A proline on the surface of head decoration protein D, flanked by a tyrosine and a nearby glutamate, lay at the centre of the site covered by a 69-residue helical minibinder.

Target sequence: MAKGFVQDGNTLTFTAPAGGVVNGKMYKVGDLVVVADGTFPAGSECEGHLVGVWEYPKTSANVAAQFAKAYLLADGSAITTTATGNTLIGVFTEAFANGDTVCTVRLNGVSVA

Starting binder sequence: SPDSENADWLRRTMEFVREAIAQGNERQLQKLLRVLKFYMEIHDLSPENRRLAQEILAIIEEALRRMNQ

A model of the two together, with the target as the first chain:
């Protein structure tokens, strides 16, 4: 075990932001995007997943190639191919067509802008 | 408007549900069910859109029930 190891870092603890968190919804917390591991009111200590493959609503008007960059809308409500105004979170795991309302994405687990 | 976007998403989802039922595609129906439930949880839907979402949910659940008989 390398010196200084604490944990795998696939999940991190954070304080639920204003409005609380909903299980499975993605949130930008500081410079990270996480998937909330449970539903909690604002101010509660909770856990977020930084990596993994997640099924999520997709904005229907976009075409995504397999492994194209995936972006989360500012309100966390859906994933899009449009970079402007949105947060890069990883890539689509497969191709998705114009009109698809569901996608799967792999979170990159790195700090975002 | 956000509620207008919700209505469009729901109408498109209903189209996919009808297609999956016609094709007997149980895997697609289970995926649509999971995402619809999640969508209903994370969006603030108008009464009209909540009613539409509940109708779609019932259609999926009935179709899945028939496929598992």
């Amino acid at each position: 075990m390398a010196k200084g190891f604490v944990q795998d870092g696939n999940t991190l603890t954070f304080t639920a932001p204003a409005g609380g968190v909903v299980n499975g919804k993605m949130y930008k917390v500081g410079d990270l995007v996480v998937v909330a591991d449970g539903t909690f009111p604002a101010g509660s200590e909770c856990e977020g997943h930084l990596v993994g493959v997640w099924e999520y609503p997709k904005t229907s008007a976009n075409v995504a190639a397999q492994f194209a960059k995936a972006y989360l809308l500012a309100d966390g409500s859906a994933i899009t191919t449009t970079a402007t105004g949105n947060t890069l979170i990883g890539v689509f795991t497969e191709a998705f067509a114009n009109g698809d309302t569901v996608c799967t994405v792999r979170l990159n687990g790195v700090s975002v802008a | 408007s956000p509620d207008s976007e919700n209505a469009d998403w729901l109408r498109r989802t209903m189209e996919f549900v009808r297609e999956a039922i016609a094709q007997g595609n149980e895997r697609q129906l289970q995926k649509l069910l999971r995402v619809l439930k999640f969508y209903m949880e994370i969006h603030d839907l108008s009464p009209e859109n909540r009613r539409l979402a509940q109708e779609i949910l019932a259609i999926i659940e009935e179709a899945l029930r028939r496929m598992n008989q």

All structures were computed, as was every verdict on whether a replacement helped, hurt or preserved binding; nothing was measured.

In the starting model, binder helix 2 surrounded that proline, target Pro57, with Val35, Phe38 and Tyr39, while its Arg34 formed a salt bridge with target Glu55. Helix 1 laid Trp9, Arg12, Thr13 and Phe16 along the target loop from Gly99 to Thr101. Each trial was built on and compared with the parent, the best design up to that point. All replacements were in the binder.

## Trial 1: Positions 16, 31 and 38

Phe16Leu/Lys31Tyr/Phe38His was predicted to destabilize the complex severely. In the parent, Phe16 rested on target Gly99 and Asp100, Lys31 on Glu55 and Val102, and Phe38 on Gly24, Lys25, Tyr56 and Pro57. The variant could not be placed reliably, so its contacts were unknown. Removing a positive charge beside a glutamate may have contributed.

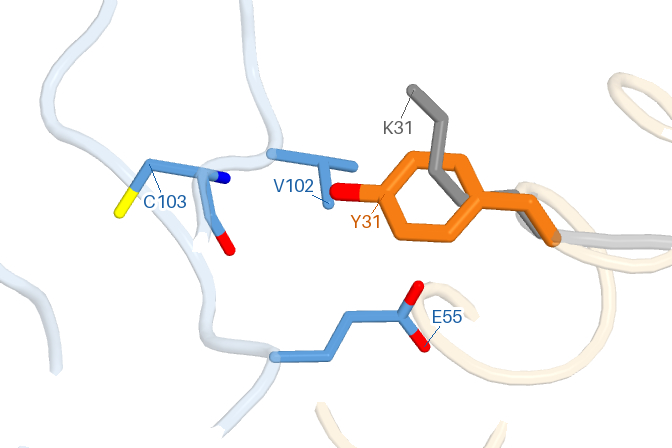
Lys31Tyr overlaid on the parent's pose near target Glu55, Val102 and Cys103, with the old side chain gray, the new one orange and target residues blue. Throughout, dashed lines are the polar contacts of just the one model drawn; only those that persist from model to model count as bonds in the text.

## Trial 2: Aromatic rings and a charge reversal

Predicted affinity fell steeply with Phe16Trp/Phe38Trp/Tyr39Ile/Glu41Lys, and no dependable pose emerged. The parent's Phe38 and Tyr39 both met target Pro57, and Glu41 touched target Val22. Aromatic rings fit well against proline, so enlarging one and removing the other may have spoiled the fit, although no replacement was tested alone.

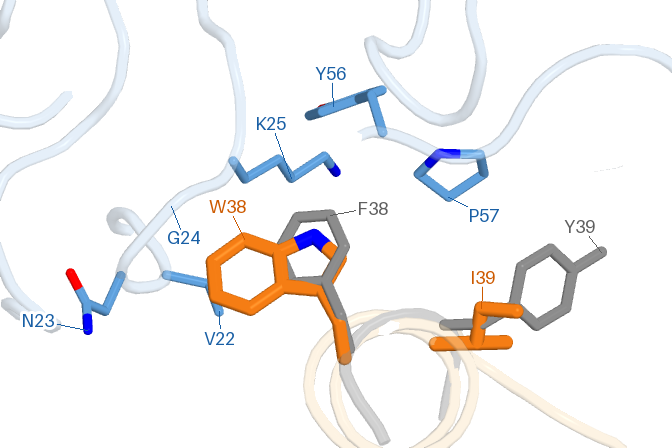
Phe38Trp/Tyr39Ile laid onto the parent's pose beside target Gly24, Lys25, Tyr56 and Pro57.

## Trial 3: Two helices and a loop

The modelled interaction became far weaker with Phe16Lys/Lys31Ile/Ile42Trp/His43Asn. Binder Ile42 had touched target Lys25 and Ser77, and His43 had also reached Ser77. Tryptophan might have crowded this edge of the site, while lysine at 16 gave up a flat packing surface. Without a trustworthy pose, both ideas remained guesses.

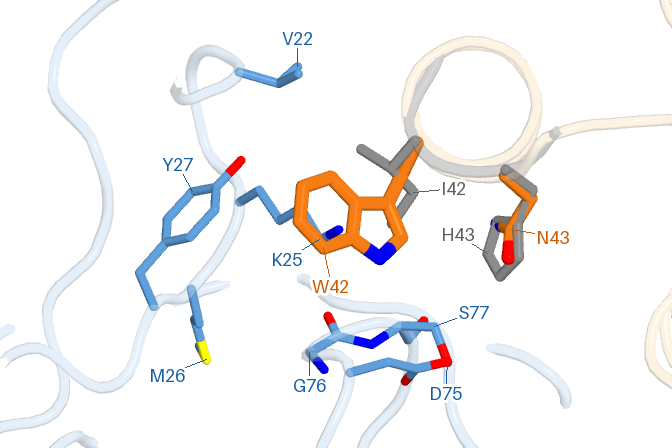
Ile42Trp/His43Asn superimposed on the parent's pose near target Val22, Lys25 and Ser77.

## Trial 4: A hydroxyl and an amide

Phe16Tyr/His43Gln caused a large drop in predicted affinity. The replacements were chemically modest: a hydroxyl on the ring beside target Gly99 and Asp100, and an amide in place of the imidazole beside Ser77. The binder nevertheless lost its well-defined placement, and the old contacts did not explain why.

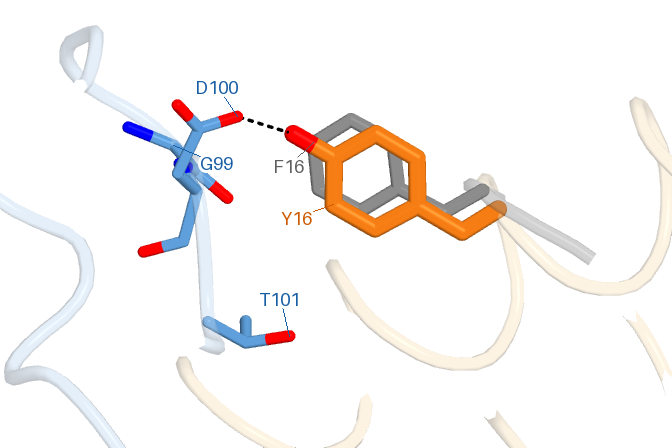
Phe16Tyr with target Gly99, Asp100 and Thr101.

## Trial 5: Positions 16, 23 and 31

With Phe16Tyr/Gln23Ala/Lys31Arg, the modelled interaction got weaker. The binder adopted a different pose, in which Tyr16 occupied target Glu55 and Val102, formerly the partners of Lys31. Arg31 paired with target Glu94, hydrogen-bonded to the Ala95 backbone and leaned on Phe96. Position 23 had no lasting contact before or after. The new bonds apparently did not make up for the rearrangement.

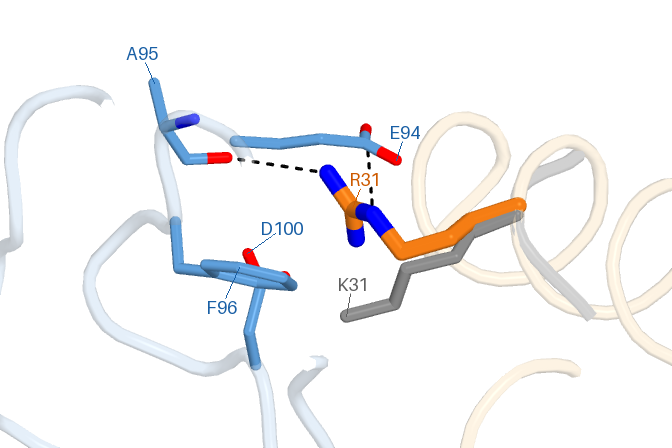
Lys31Arg near target Glu94, Ala95 and Phe96, with the parent laid onto the new pose.

## Trial 6: Along helix 2

Arg34Leu/Phe38Met/Ile42Val was predicted to destabilize the complex greatly, and left the pose uncertain. Leucine could not reproduce the salt bridge from Arg34 to target Glu55, methionine removed the ring against Tyr56 and Pro57, and valine shortened the reach toward Lys25 and Ser77. Any of these could have mattered.

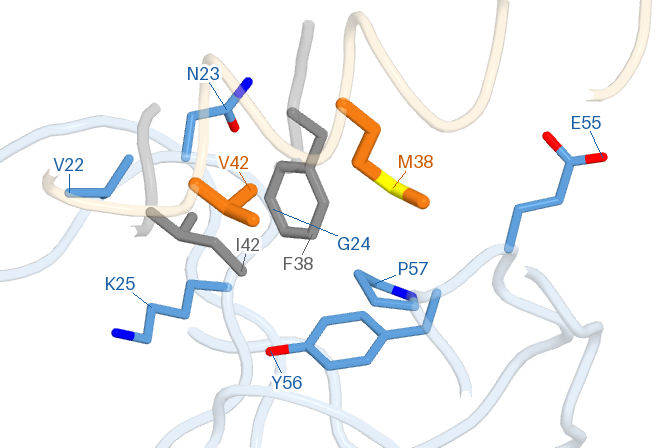
Phe38Met/Ile42Val beside target Val22, Gly24, Lys25, Tyr56 and Pro57.

## Trial 7: Charges at 12 and 31

Predicted affinity rose with Arg12Asp/Lys31Arg, which became the parent. Arg12 had rested on target Gly99, whereas Asp12 hydrogen-bonded to Ser60. Arg31 kept the packing against target Glu55 and Val102 and added salt bridges to Glu55 and Glu94, plausibly because its broad guanidinium group could span neighbouring acids.

Binder Trp9 also gained contact with target Pro57, and Leu32 with Val102, while Phe16 left Gly99 and Ile42 left Ser77. The credit could not be divided between the replacements.

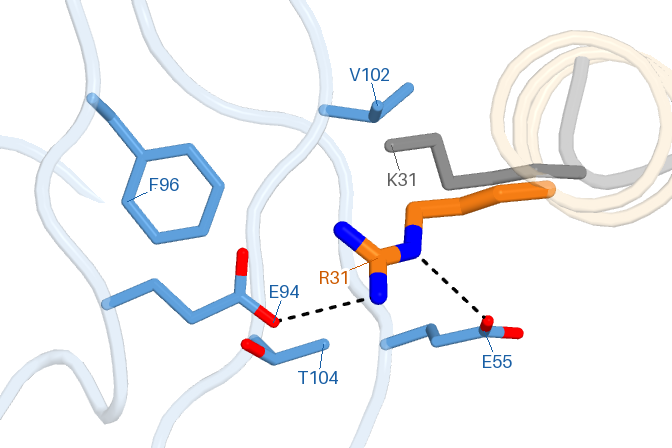
Lys31Arg among target Glu55, Glu94, Phe96, Val102 and Thr104.

## Trial 8: Two charge reversals and a leucine

Asp12Arg/Arg31Glu/Ile42Leu made the modelled interaction much weaker, with no reliable placement. It removed the aspartate bonded to target Ser60 and reshaped the side chain against Val22 and Lys25. It also put a negative charge where Arg31 had paired with target Glu55 and Glu94, making repulsion a likely contributor.

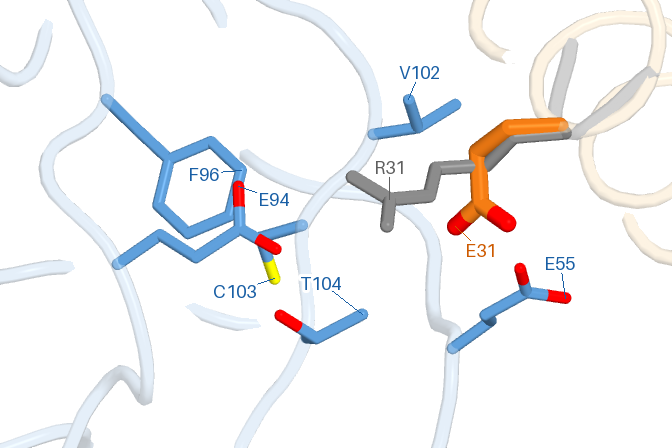
Arg31Glu overlaid on the parent's pose near target Glu55, Glu94 and Val102.

## Trial 9: Helix 1 and position 39

A steep fall in predicted affinity followed Trp9His/Asp12Asn/Phe16Lys/Tyr39Trp. The parent's Trp9 had lain against target Pro57 and Thr101, with hydrogen bonds to the backbones of Lys58 and Thr101. The variant moved to another surface, where His9, Asn12 and Lys16 gathered around target Asp37 and Trp39 met Phe40. Losing the large indole may have helped dislodge it.

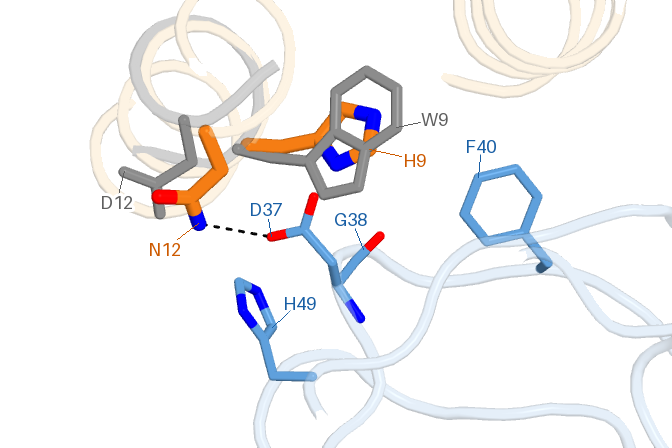
Trp9His/Asp12Asn near target Asp37, Gly38 and Phe40, with the parent laid onto the new pose.

## Trial 10: Across three helices

Thr13Ser/Glu19Arg/Gln28Arg/Ile59Val was predicted to stabilize the complex and was carried forward. Ser13 preserved the hydrogen bond to target Thr101, and Arg19 reached the Gly99 backbone, where Glu19 had lacked a partner. Neither Arg28 nor Val59 engaged the target consistently.

Packing also spread, with binder Phe16 meeting target Val102, Arg31 meeting Thr104 and Val35 meeting Tyr56. Added positive charge may have suited this acidic region.

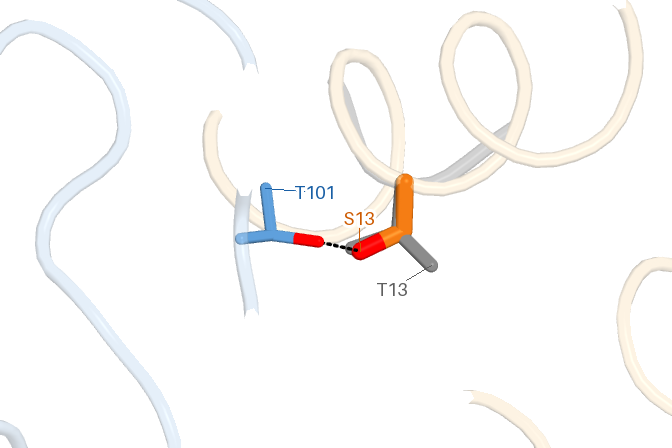
Thr13Ser next to target Thr101.

## Trial 11: Positions 15, 16 and 50

The modelled interaction grew stronger with Glu15Ala/Phe16Tyr/Arg50Glu, giving a new parent. Tyr16 lay on target Asp100 and Val102 just as phenylalanine had, and positions 15 and 50 stayed out of the interface, so the contacts left the gain unexplained. Phe16Tyr had also appeared in trials 4 and 5, a warning against judging one replacement by the fate of its group.

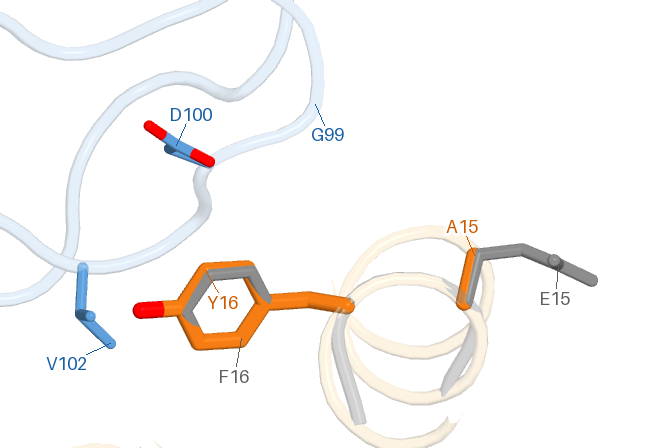
Glu15Ala/Phe16Tyr with target Gly99, Asp100 and Val102.

## Trial 12: Both ends of the interface

Predicted affinity dropped sharply with Trp9Gln/Glu41Leu/His43Trp, and no convincing pose was found. Glutamine can donate hydrogen bonds, but lacks the broad ring that Trp9 had set against target Pro57 and Thr101. That loss was a plausible cause, though the side chains facing target Val22 and Ser77 changed too.

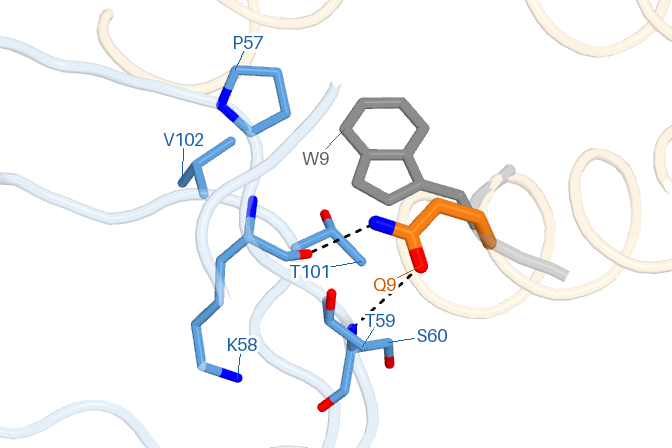
Trp9Gln beside target Pro57, Lys58 and Thr101.

## Trial 13: Helix 1 and position 31

Asp12Arg/Ser13Thr/Tyr16Lys/Arg31Ile was predicted to destabilize the complex heavily, and its placement was unresolved. Positions 12 and 13 reverted to their starting residues. Lysine removed the ring against target Asp100 and Val102, and isoleucine could not maintain the salt bridge from Arg31 to Glu55. Lost packing and lost charge pairing may have added up.

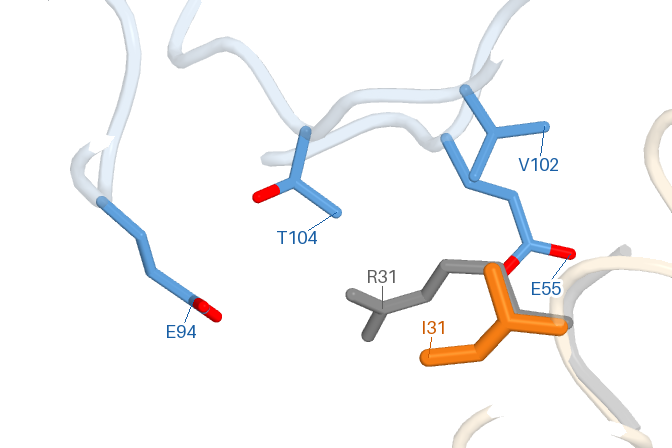
Arg31Ile laid onto the parent's pose near target Glu55, Glu94, Val102 and Thr104.

## Trial 14: Positions 11, 24 and 38

Arg11Glu/Gly24Arg/Phe38Leu left predicted affinity about the same, and the parent was kept. Binder positions 11 and 24 had no persistent partners. Leu38 retained target Gly24 and Tyr56 but no longer reached Lys25 or Pro57. Binder Trp9 also lost its bond to the Lys58 backbone, and Glu41 its contact with Val22. A smaller hydrophobic side chain at 38 nonetheless seemed sufficient.

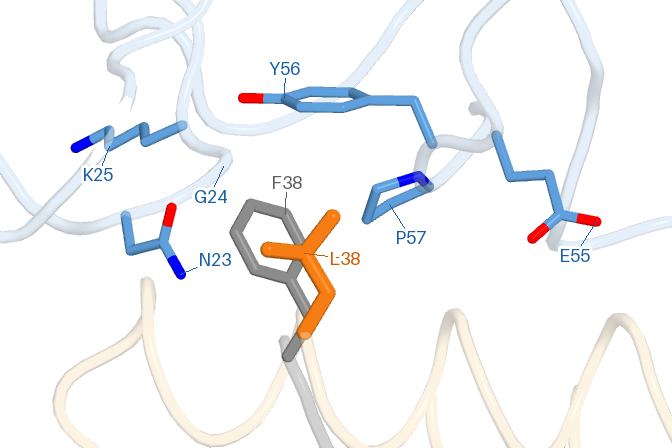
Phe38Leu among target Gly24, Lys25, Tyr56 and Pro57.

## Trial 15: Within helix 1

Asp8Glu/Val17Ala/Ala20Leu raised predicted affinity and became the parent. None of these positions held on to the target, before or after. Elsewhere, binder Arg19 gained a salt bridge with target Asp100, Arg28 engaged Glu94 and the Ala95 backbone, and Arg31 lost its bridge to Glu55. Altered packing within the binder may have repositioned the arginines.

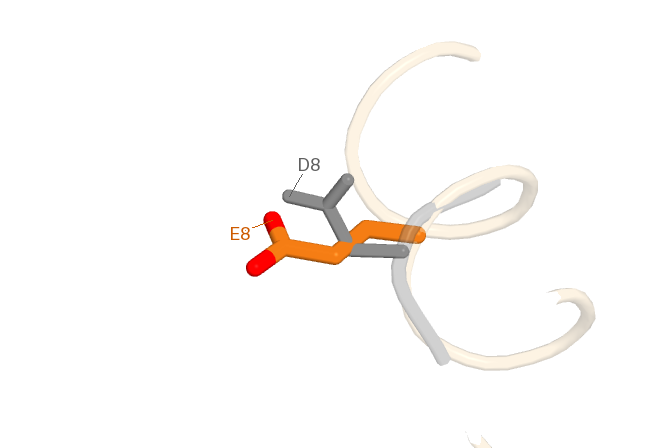
Asp8Glu, with no target residue near enough to draw.

## Trial 16: Two leucines

The modelled interaction was essentially unchanged by Phe38Leu/Met67Leu, which was not adopted. Leu38 again touched only target Gly24 and Tyr56, and position 67 remained outside the interface. Binder His43 picked up target Ser77, while Glu41 and Ile42 let go of Val22. This supported the inference that position 38 did not require an aromatic ring.

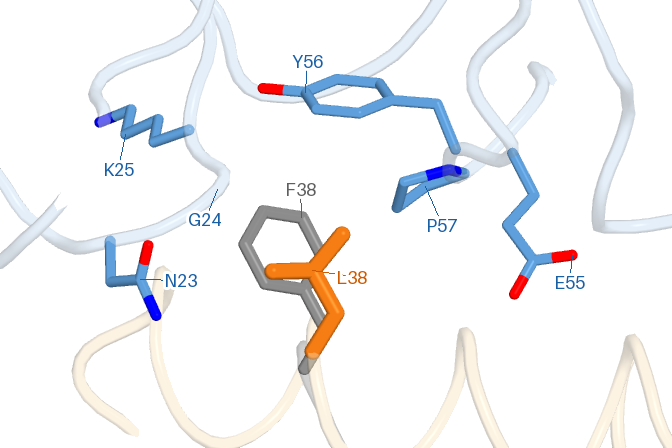
Phe38Leu facing target Gly24, Lys25, Glu55, Tyr56 and Pro57.

## Trial 17: Positions 12, 13, 28 and 38

With Asp12Phe/Ser13Asn/Arg28Ala/Phe38Leu, predicted affinity fell a long way. Ala28 gave up the arginine's salt bridges to target Glu94 and Asp100, its bond to the Ala95 backbone and its packing against Phe96. Phe12 covered target Ser60, Gly99 and Thr101 without the Ser60 hydrogen bond, and binder Trp9 lost hold of Pro57 and Thr101.

Asn13 still bonded to target Thr101, and Tyr16 gained a bond to Asp100. Since Leu38 had been tolerated twice, the changes around positions 28 and 12 were the likelier causes.

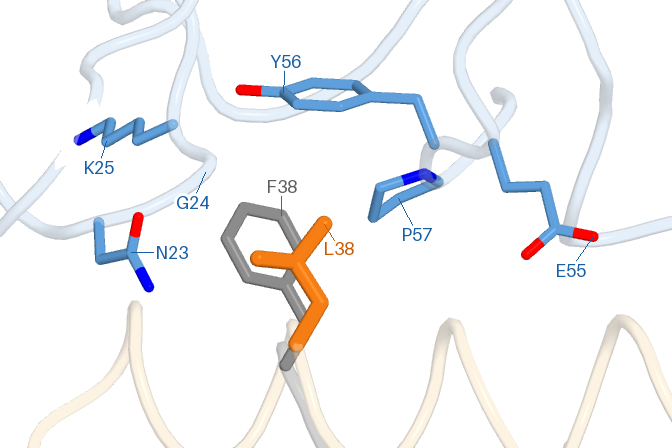
Phe38Leu alongside target Asn23, Gly24, Lys25, Tyr56 and Pro57.

## Trial 18: Shorter side chains

Asp12Ala/Tyr16Asn/Leu32Ala weakened the modelled interaction. Ala12 merely grazed target Ser60 and lost the hydrogen bond there. Asn16 exchanged ring packing on target Asp100 for a bond to Thr101, while binder Ser13 lost its own bond to that residue. Position 32 stayed in marginal contact. Arg31 regained its bridge to target Glu55, apparently too little to compensate.

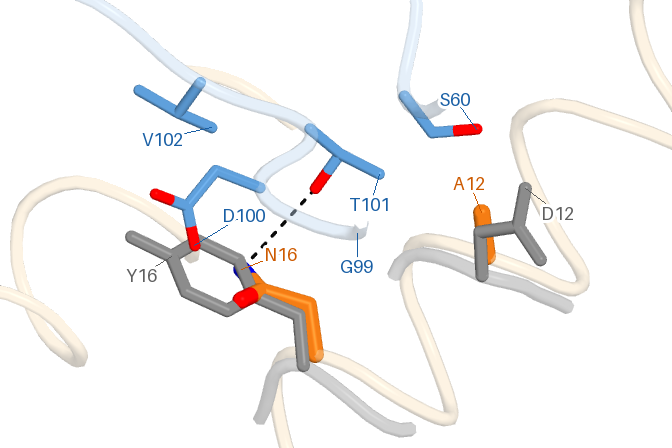
Asp12Ala/Tyr16Asn near target Ser60, Gly99, Asp100 and Thr101.

## What the predictions favored

The best design came from trial 15, with predicted affinity far above the start. It carried Asp8Glu/Arg12Asp/Thr13Ser/Glu15Ala/Phe16Tyr/Val17Ala/Glu19Arg/Ala20Leu/Gln28Arg/Lys31Arg/Arg50Glu/Ile59Val.

Final binder sequence: SPDSENAEWLRDSMAYARRLIAQGNERRLQRLLRVLKFYMEIHDLSPENERLAQEILAVIEEALRRMNQ

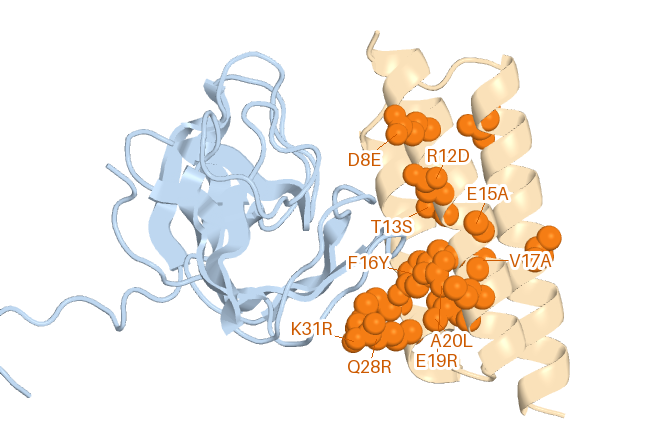
The final complex, with the target pale blue, the binder pale orange and side chains that differ from the start as orange spheres.

The predictions favored arginines facing the target's acids: binder Arg27, Arg28 and Arg31 at Glu94, Arg19 and Arg28 at Asp100, and Arg34 at Glu55. Around target Tyr56 and Pro57 they favored hydrophobic cover from binder Val35, Phe38 and Tyr39, with leucine acceptable at 38. On helix 1 they favored tryptophan at 9 against target Pro57 and Thr101, small hydrogen-bonding side chains at 12 and 13 for Ser60 and Thr101, and phenylalanine or tyrosine at 16 beside Asp100.

Because replacements always came in groups, the cautions were inferences too. The predictions argued against removing Trp9, putting a non-aromatic residue at 16, or taking the positive charge from binder positions 28, 31 and 34.